How does a small protein grip a surface that is both greasy and charged? On the Nocardia UPF0102 protein DMB37_37450, the site in question sets leucines and tryptophans, which favor burial, beside arginines, which need water or polar partners. Our starting point is a helical minibinder of 74 residues. All structures and outcomes here come from computation, so they are plausible predictions that no measurement has confirmed.

Target sequence: MNPDPTPQTSPDELVVQYLTDEGMKVLARNWRCAYGKISLIAEDAGTTVFIHLRTRASQPFQVPAEAVTFAKQQRLRRLSLLWLAEQDGPWWRVRFDVAAVIVEPGREPEVQYFRAAF

Starting binder: GRLTDDERARAAAMVGQILKFEPHRRSYLLRLMKTQTPAQLRRAIRRVIIEAFRQAAREYAEATERNGGRPPPD

Folding the sequences together gives this model.
């Protein structure tokens, strides 16, 4: 680990703080394989939660913050199965959440979290 | 059966996720849930997941080759 001076909290760290405050346990961050990545993986009361993280500025009349295309949904589902197959232990319950971090100049970042988004 | 009610509910949820990609395995997976111990079922499900992932990896590689070595669009 290479500690730096305290920077502004990143979108990833804001979501991790949100998850921890909600009583969830973070299992992995930015897990990657040859075929893609999973932003965050956590446990919530016996359920393994796969979290798609989005960072965006506030957008009027655009795609809803929780929207994920069907193709992206399917890719995340396949990646989650691979991650689960590599784990030792129970992996019977899964959930897919979306975390949207809204970042605008002059405003504190906001986390919008969508449980079971797909 | 060989599973407790809780184990069966958990296994059914996982099998449901797998069947979204591998619907042809429905009869096989349901039979395993009826006949296997929890340990045997876990091993069989892991093998199905690895096989499904290997097939998806092959499909991705073929699509990339057709797209001139660039990742295909979603």
């Amino acid at each position: 680990m290479n500690p730096d001076p305290t920077p502004q909290t990143s979108p990833d760290e804001l979501v991790v703080q949100y998850l921890t405050d909600e009583g969830m346990k973070v299992l992995a961050r930015n897990w990657r394989c040859a075929y893609g990545k999973i932003s965050l993986i956590a446990e919530d009361a016996g359920t393994t939660v796969f979290i798609h993280l989005r960072t965006r500025a506030s957008q009027p009349f655009q795609v809803p913050a929780e929207a994920v295309t069907f193709a992206k949904q399917q890719r995340l589902r396949r990646l989650s199965l691979l991650w689960l197959a590599e784990q030792d232990g129970p992996w019977w319950r899964v959930r897919f959440d979306v975390a949207a971090v809204i970042v605008e100049p002059g405003r504190e970042p906001e986390v919008q979290y969508f449980r079971a988004a797909f | 059966g060989r599973l407790t009610d809780d184990e069966r509910a958990r296994a059914a949820a996982m099998v449901g996720q797998i069947l979204k990609f591998e619907p042809h395995r429905r009869s096989y997976l349901l039979r395993l849930m009826k006949t296997q111990t929890p340990a045997q079922l876990r091993r069989a499900i892991r093998r199905v997941i690895i096989e499904a992932f290997r097939q998806a990896a092959r499909e991705y590689a073929e699509a990339t080759e057709r797209n001139g070595g660039r990742p295909p669009p979603d």

Each candidate is made from, and compared with, the best design so far, called the parent sequence.

## Candidate 1: positions 13 and 49

Problem: Is p.Ala13Val+p.Ile49Tyr a gain-of-affinity change?

Solution: No, predicted affinity falls. In the parent, Ala13 on helix 1 has no stable partner, while Ile49 on helix 3 rests against target Leu81, Ala85 and Trp91. The candidate cannot be placed reliably on the target. Tyrosine may be too bulky for that patch, but the two mutations cannot be judged separately.

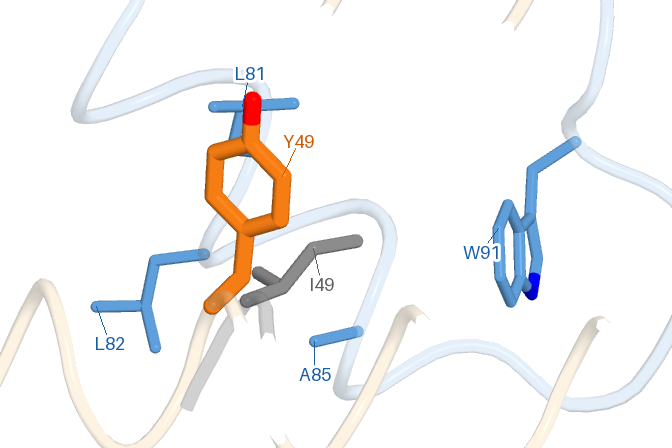
Close-up of p.Ile49Tyr laid onto the parent's pose, with the old side chain gray, the new one orange, and target Leu81, Leu82, Ala85 and Trp91 blue. Throughout, dashed lines are the polar contacts of just the one model drawn; the text counts only contacts that most of the models share.

## Candidate 2: positions 17 and 53

Problem: How would binding shift if the binder took on p.Gln17Thr+p.Phe53Lys?

Solution: It is predicted to weaken. Binder Gln17, on helix 1, hydrogen-bonds to target Arg77 and touches Val94; binder Phe53, on helix 3, lies against target Tyr35 and Leu82. No dependable pose emerges after the change. Putting a charge where a ring covers nonpolar surface could be costly, though either mutation may be responsible.

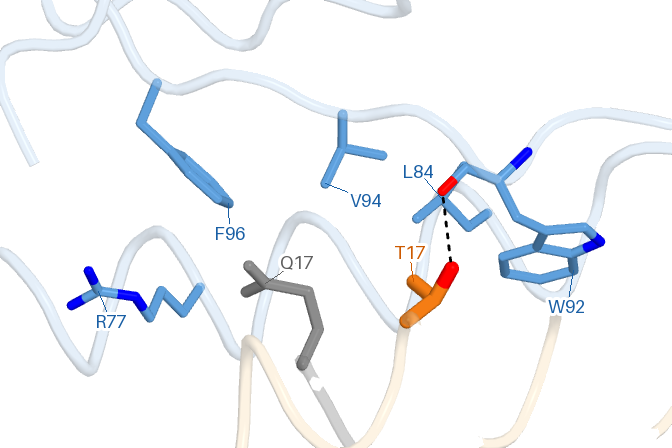
The p.Gln17Thr mutation near target Arg77, Val94 and Phe96.

## Candidate 3: position 42

Problem: True or false: p.Arg42Leu would outperform the parent sequence in binding.

Solution: False, it is expected to underperform. Binder Arg42, on helix 3, forms a salt bridge with target Asp88, hydrogen-bonds to the Gln87 backbone and leans on Trp91. Leucine can supply neither polar interaction, which may explain why its placement on the target is uncertain.

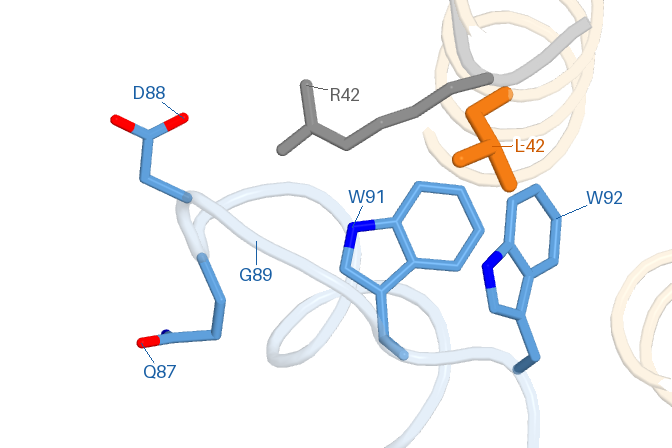
The p.Arg42Leu mutation laid onto the parent's pose, beside target Gln87, Asp88 and Trp91.

## Candidate 4: position 74

Problem: Does p.Asp74Ala raise affinity?

Solution: No, computed affinity is about unchanged. The binder's last residue gives up its salt bridge with target Arg75, and alanine finds no lasting contact. Elsewhere, binder Ile49 reaches target Leu82, while binder Arg46 loses its hydrogen bond to the target's Ala85 backbone. A salt bridge at a chain end may simply be worth little.

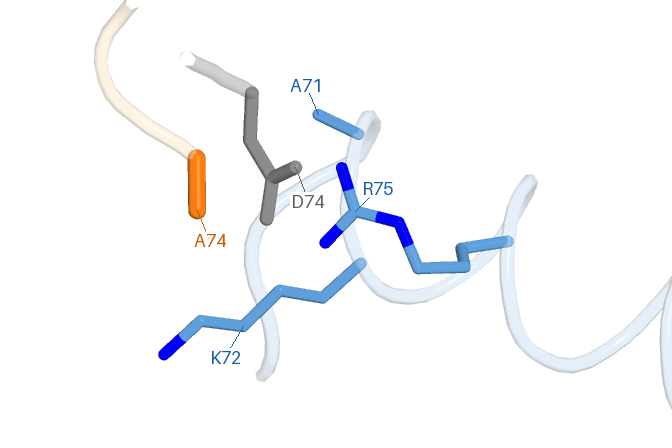
The p.Asp74Ala mutation with target Ala71, Lys72 and Arg75.

## Candidate 5: position 17

Problem: What happens to binding with p.Gln17Glu?

Solution: The prediction is that it hardly shifts. Glutamate might seem a natural partner for target Arg77, yet it settles against target Leu81, giving up glutamine's contacts with Arg77 and Val94. Binder Lys20 also leaves Arg77, and binder Arg46 meets target Glu86. These exchanges seem to balance, and the starting design remains the parent.

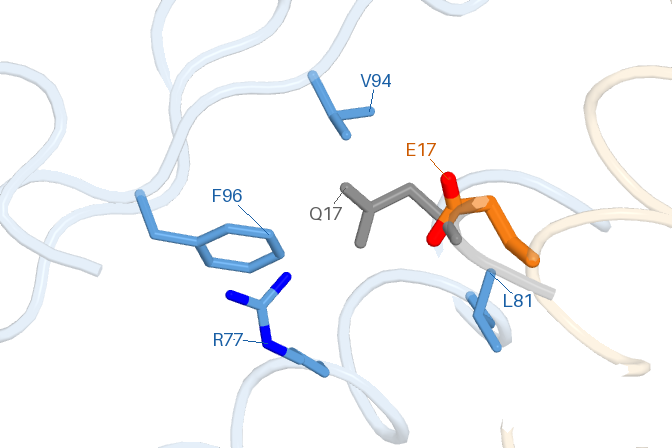
The p.Gln17Glu mutation among target Arg77, Leu81 and Val94.

## Candidate 6: position 33

Problem: True or false: p.Met33Glu would bind better than the parent sequence.

Solution: True, and the predicted gain is large. Neither methionine nor glutamate at this helix 2 position keeps a contact with the target, so local contacts do not explain it. The differences appear around helix 1: binder Met14, Val15 and Ile18 gain contacts with target Val94, Leu81 and Arg77, respectively. Binder Gln17 releases target Arg77 and Val94, and binder Lys20 stops resting on Arg77. The mutation may indirectly favor a different seating of the binder. It is carried forward.

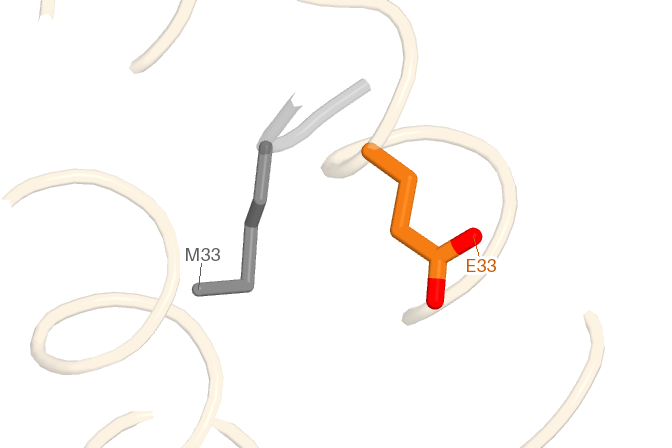
The p.Met33Glu mutation, with the old binder laid onto the new pose and no target residue near enough to draw.

## Candidate 7: positions 18 and 21

Problem: Is p.Ile18Leu+p.Phe21Tyr a gain-of-affinity pair?

Solution: Yes, modelled affinity improves. On binder helix 1, Leu18 keeps isoleucine's contacts with target Leu81, Val94 and Phe96 but drops Arg77. In the following loop, binder Phe21 touches only target Phe70, whereas Tyr21 also reaches Gln74 and Arg77. A ring with a polar tip plausibly suits this mixed surface, although neither mutation can take the credit alone. Both join the parent sequence.

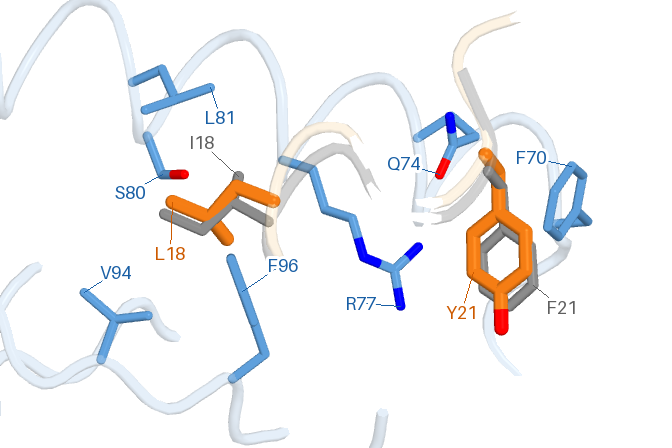
The p.Ile18Leu+p.Phe21Tyr pair with target Phe70, Gln74, Arg77, Leu81, Val94 and Phe96.

## Candidate 8: position 49

Problem: How would binding respond to p.Ile49Ala?

Solution: It is predicted to strengthen. Binder Ile49 now lies against target Arg78, Leu81 and Leu82; alanine keeps both leucines, and binder Arg42 regains its salt bridge with target Asp88. A smaller side chain may let helix 3 sit more comfortably, which would also fit the loss seen in the candidate carrying tyrosine here. Ala49 is carried forward.

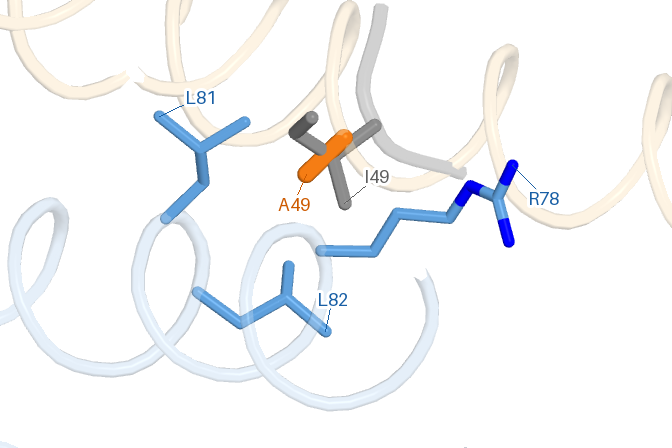
The p.Ile49Ala mutation facing target Arg78, Leu81 and Leu82.

## Candidate 9: position 14

Problem: True or false: p.Met14Glu would beat the parent sequence in binding.

Solution: False, the two are predicted to tie. On binder helix 1, Met14 nestles among target Leu84, Trp91 and Val94. Glutamate instead lies against Trp92 and Arg93, and binder Arg42 loses touch with target Trp91. The new neighbors, one of them oppositely charged, may offset the lost hydrophobic packing. Met14 stays.

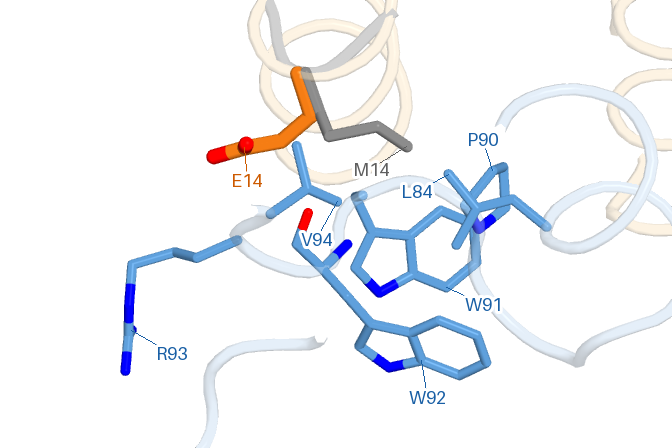
The p.Met14Glu mutation with target Leu84, Trp91, Trp92, Arg93 and Val94.

## Candidate 10: position 53

Problem: Does p.Phe53Thr improve affinity?

Solution: No, it reduces predicted affinity. The binder's Phe53 ring spans target Tyr35, Arg78, Leu79 and Leu82, while threonine reaches only Tyr35. Farther away, binder Tyr21 parts from target Arg77, and binder Leu41 and Arg42 from target Trp91. The ring looks like an anchor, consistent with the earlier loss involving lysine here, and it is retained.

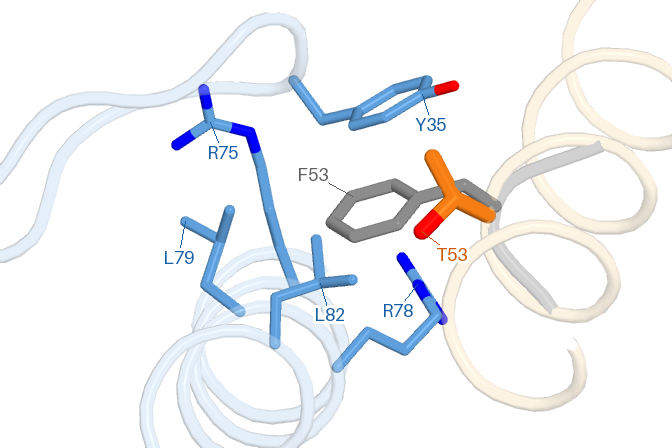
The p.Phe53Thr mutation beside target Tyr35, Arg78, Leu79 and Leu82.

## Candidate 11: position 49

Problem: Which way would binding move with p.Ala49Thr?

Solution: It is expected to stay about level. Threonine keeps alanine's contacts with target Leu81 and Leu82 and adds Arg78, but binder Ala52 loses Arg78 and binder Leu41 loses target Trp91. Being smaller than isoleucine, threonine may still fit the available space. The parent keeps alanine.

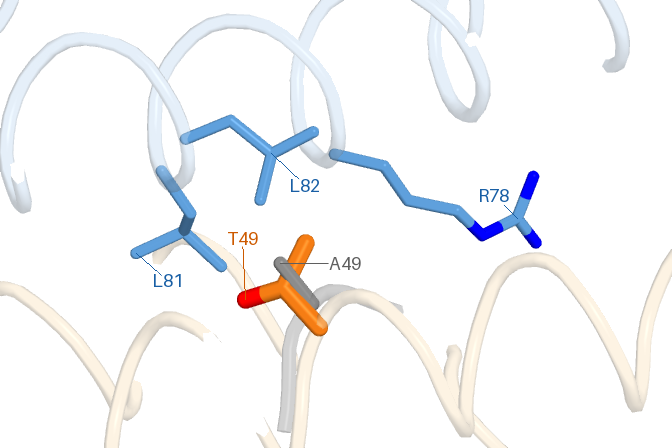
The p.Ala49Thr mutation against target Arg78, Leu81 and Leu82.

## Candidate 12: position 50

Problem: True or false: p.Ile50Val would bind more tightly than the parent sequence.

Solution: False, they come out about even in the prediction. On binder helix 3, both side chains touch target Tyr35. Isoleucine's extra carbon appears dispensable, but removing it brings no advantage, so Ile50 remains.

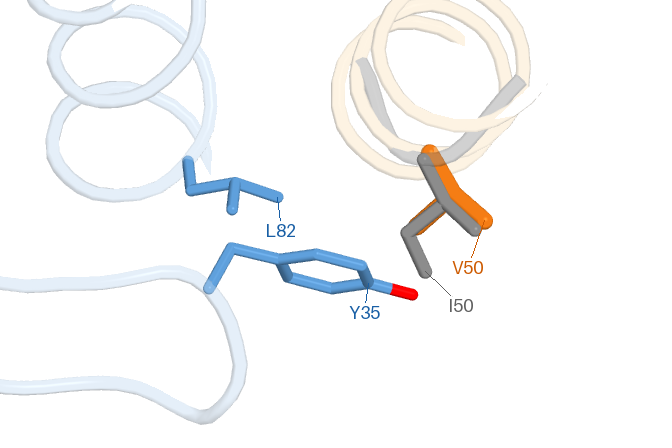
The p.Ile50Val mutation near target Tyr35 and Leu82.

## Candidate 13: position 21

Problem: Is p.Tyr21His a gain-of-affinity mutation?

Solution: No, modelled affinity is much the same. Histidine preserves the binder loop's contacts with target Phe70 and Gln74 but not Arg77. A smaller polar ring apparently suffices, suggesting that the Arg77 contact is optional. Tyr21 is kept.

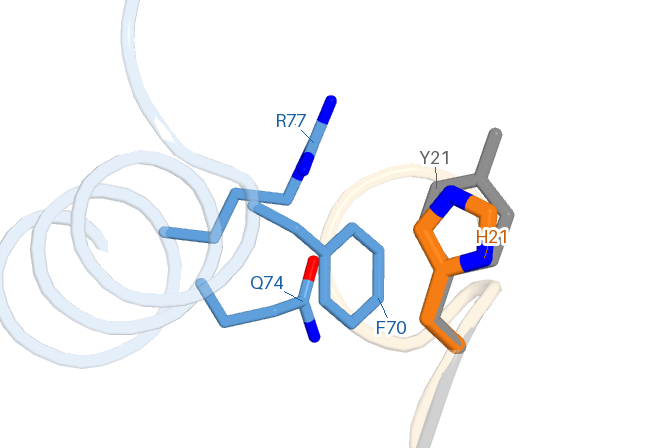
The p.Tyr21His mutation with target Phe70, Gln74 and Arg77.

## Candidate 14: position 20

Problem: How would binding change if the binder took on p.Lys20Arg?

Solution: No real shift is predicted. Lys20, in the binder's loop, holds a positive charge near target Arg77, and arginine does the same. Any repulsion presumably persists, and the parent is unchanged.

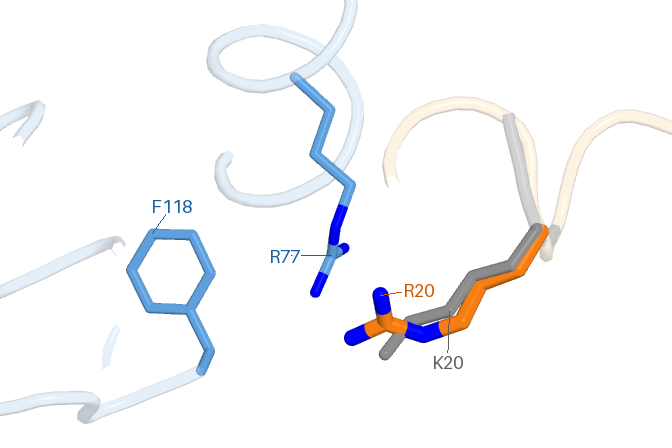
The p.Lys20Arg mutation near target Arg77 and Phe118.

## Candidate 15: position 18

Problem: True or false: p.Leu18Gln would outdo the parent sequence in binding.

Solution: False, the computed result is a tie. Glutamine keeps leucine's contacts with target Leu81 and Phe96, loses Val94 and hydrogen-bonds to Arg77. Binder Met14 and Ile45 pick up target Leu81 and Trp91, respectively, while binder Arg10 and Tyr21 let go of target Trp92 and Arg77. The hydrogen bond may help repay lost packing. Leu18 stays.

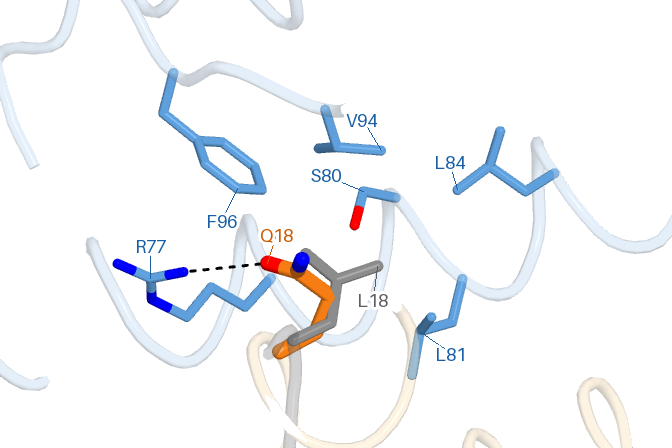
The p.Leu18Gln mutation among target Arg77, Leu81, Val94 and Phe96.

## Candidate 16: position 18

Problem: Does p.Leu18Ser increase affinity?

Solution: No, predicted affinity holds roughly steady. Serine retains target Leu81 and hydrogen-bonds to Ser80, but misses Val94 and Phe96. Backbone hydrogen bonds now link binder Gln17 to target Arg77 and binder Lys20 to target Gln74. Binder Lys20 replaces Tyr21 against Arg77, and binder Arg42 leaves target Trp91. Polar contacts again seem to compensate, and the parent stands.

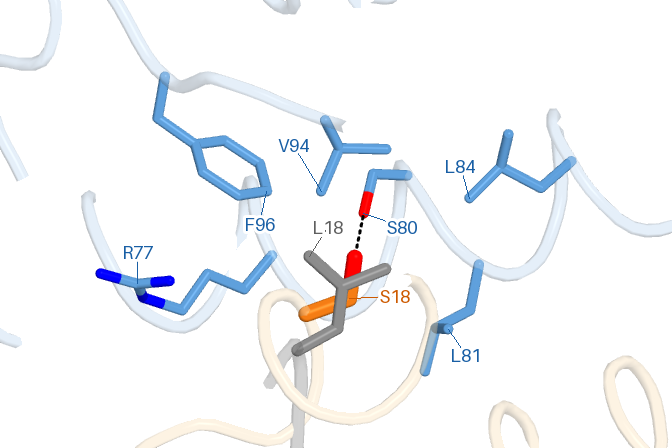
The p.Leu18Ser mutation beside target Arg77, Ser80 and Leu81.

## Candidate 17: position 20

Problem: What would p.Lys20His do to binding?

Solution: It is expected to make little difference. The mostly neutral histidine removes the positive charge near target Arg77 but forms no persistent contact of its own. Taken with the arginine result, this suggests that the repulsion is minor. Lys20 remains.

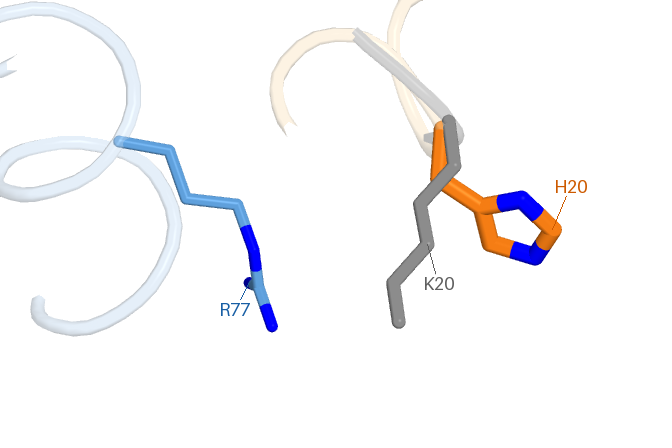
The p.Lys20His mutation with target Arg77.

## Candidate 18: position 18

Problem: True or false: p.Leu18Val would outperform the parent sequence in binding.

Solution: False, the two are modelled as about equal. Valine keeps target Leu81 and Phe96 and trades Val94 for Arg77, with which it also forms a backbone hydrogen bond. Binder Gln17 gains a backbone hydrogen bond to that arginine as binder Tyr21 leaves it, and binder Glu7 reaches target Trp92. This position seems tolerant, with every residue tried touching target Leu81. Valine is not adopted.

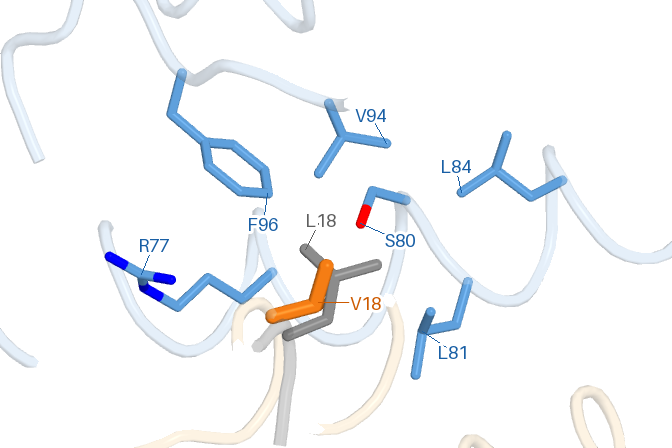
The p.Leu18Val mutation among target Arg77, Leu81, Val94 and Phe96.

## What this target wants

The best design is p.Ile18Leu+p.Phe21Tyr+p.Met33Glu+p.Ile49Ala. It is predicted to bind far better than the starting design, with a confidently modelled interface.

Final binder: GRLTDDERARAAAMVGQLLKYEPHRRSYLLRLEKTQTPAQLRRAIRRVAIEAFRQAAREYAEATERNGGRPPPD

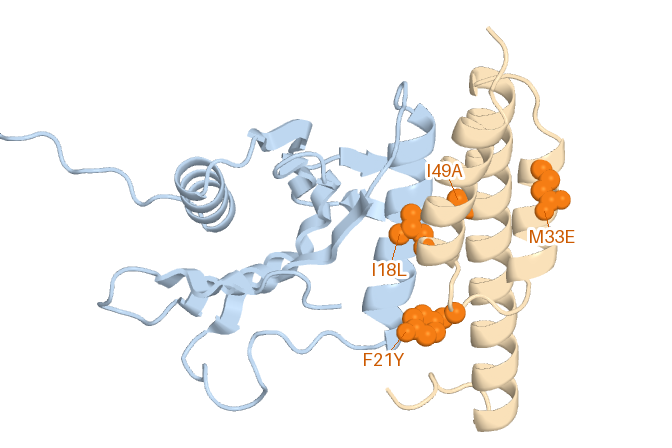
The whole final complex, with the target pale blue, the binder pale orange and the side chains that differ from the start as orange spheres.

The predictions favor a hydrophobic face around target Leu81, supplied by binder Val15, Leu18, Leu19, Ile45 and Ala49. Beside it, they prefer a large aromatic ring at binder position 53, covering target Tyr35 and Leu82, and a small residue at position 49, either alanine or threonine. At the edges, binder Arg42 pairs with target Asp88 and lies on Trp91, binder Glu22 engages target Gln74 and Arg78, and tyrosine or histidine at binder position 21 meets target Phe70 and Gln74. Glutamate at binder position 33 is strongly favored over methionine, despite making no direct contact.

There is more freedom at binder positions 14, 17, 18, 20, 50 and 74, where single mutations leave predicted binding about the same. What the predictions discourage is replacing Phe53 with a small polar residue, exchanging Arg42 for leucine, or crowding position 49 with a bulky side chain.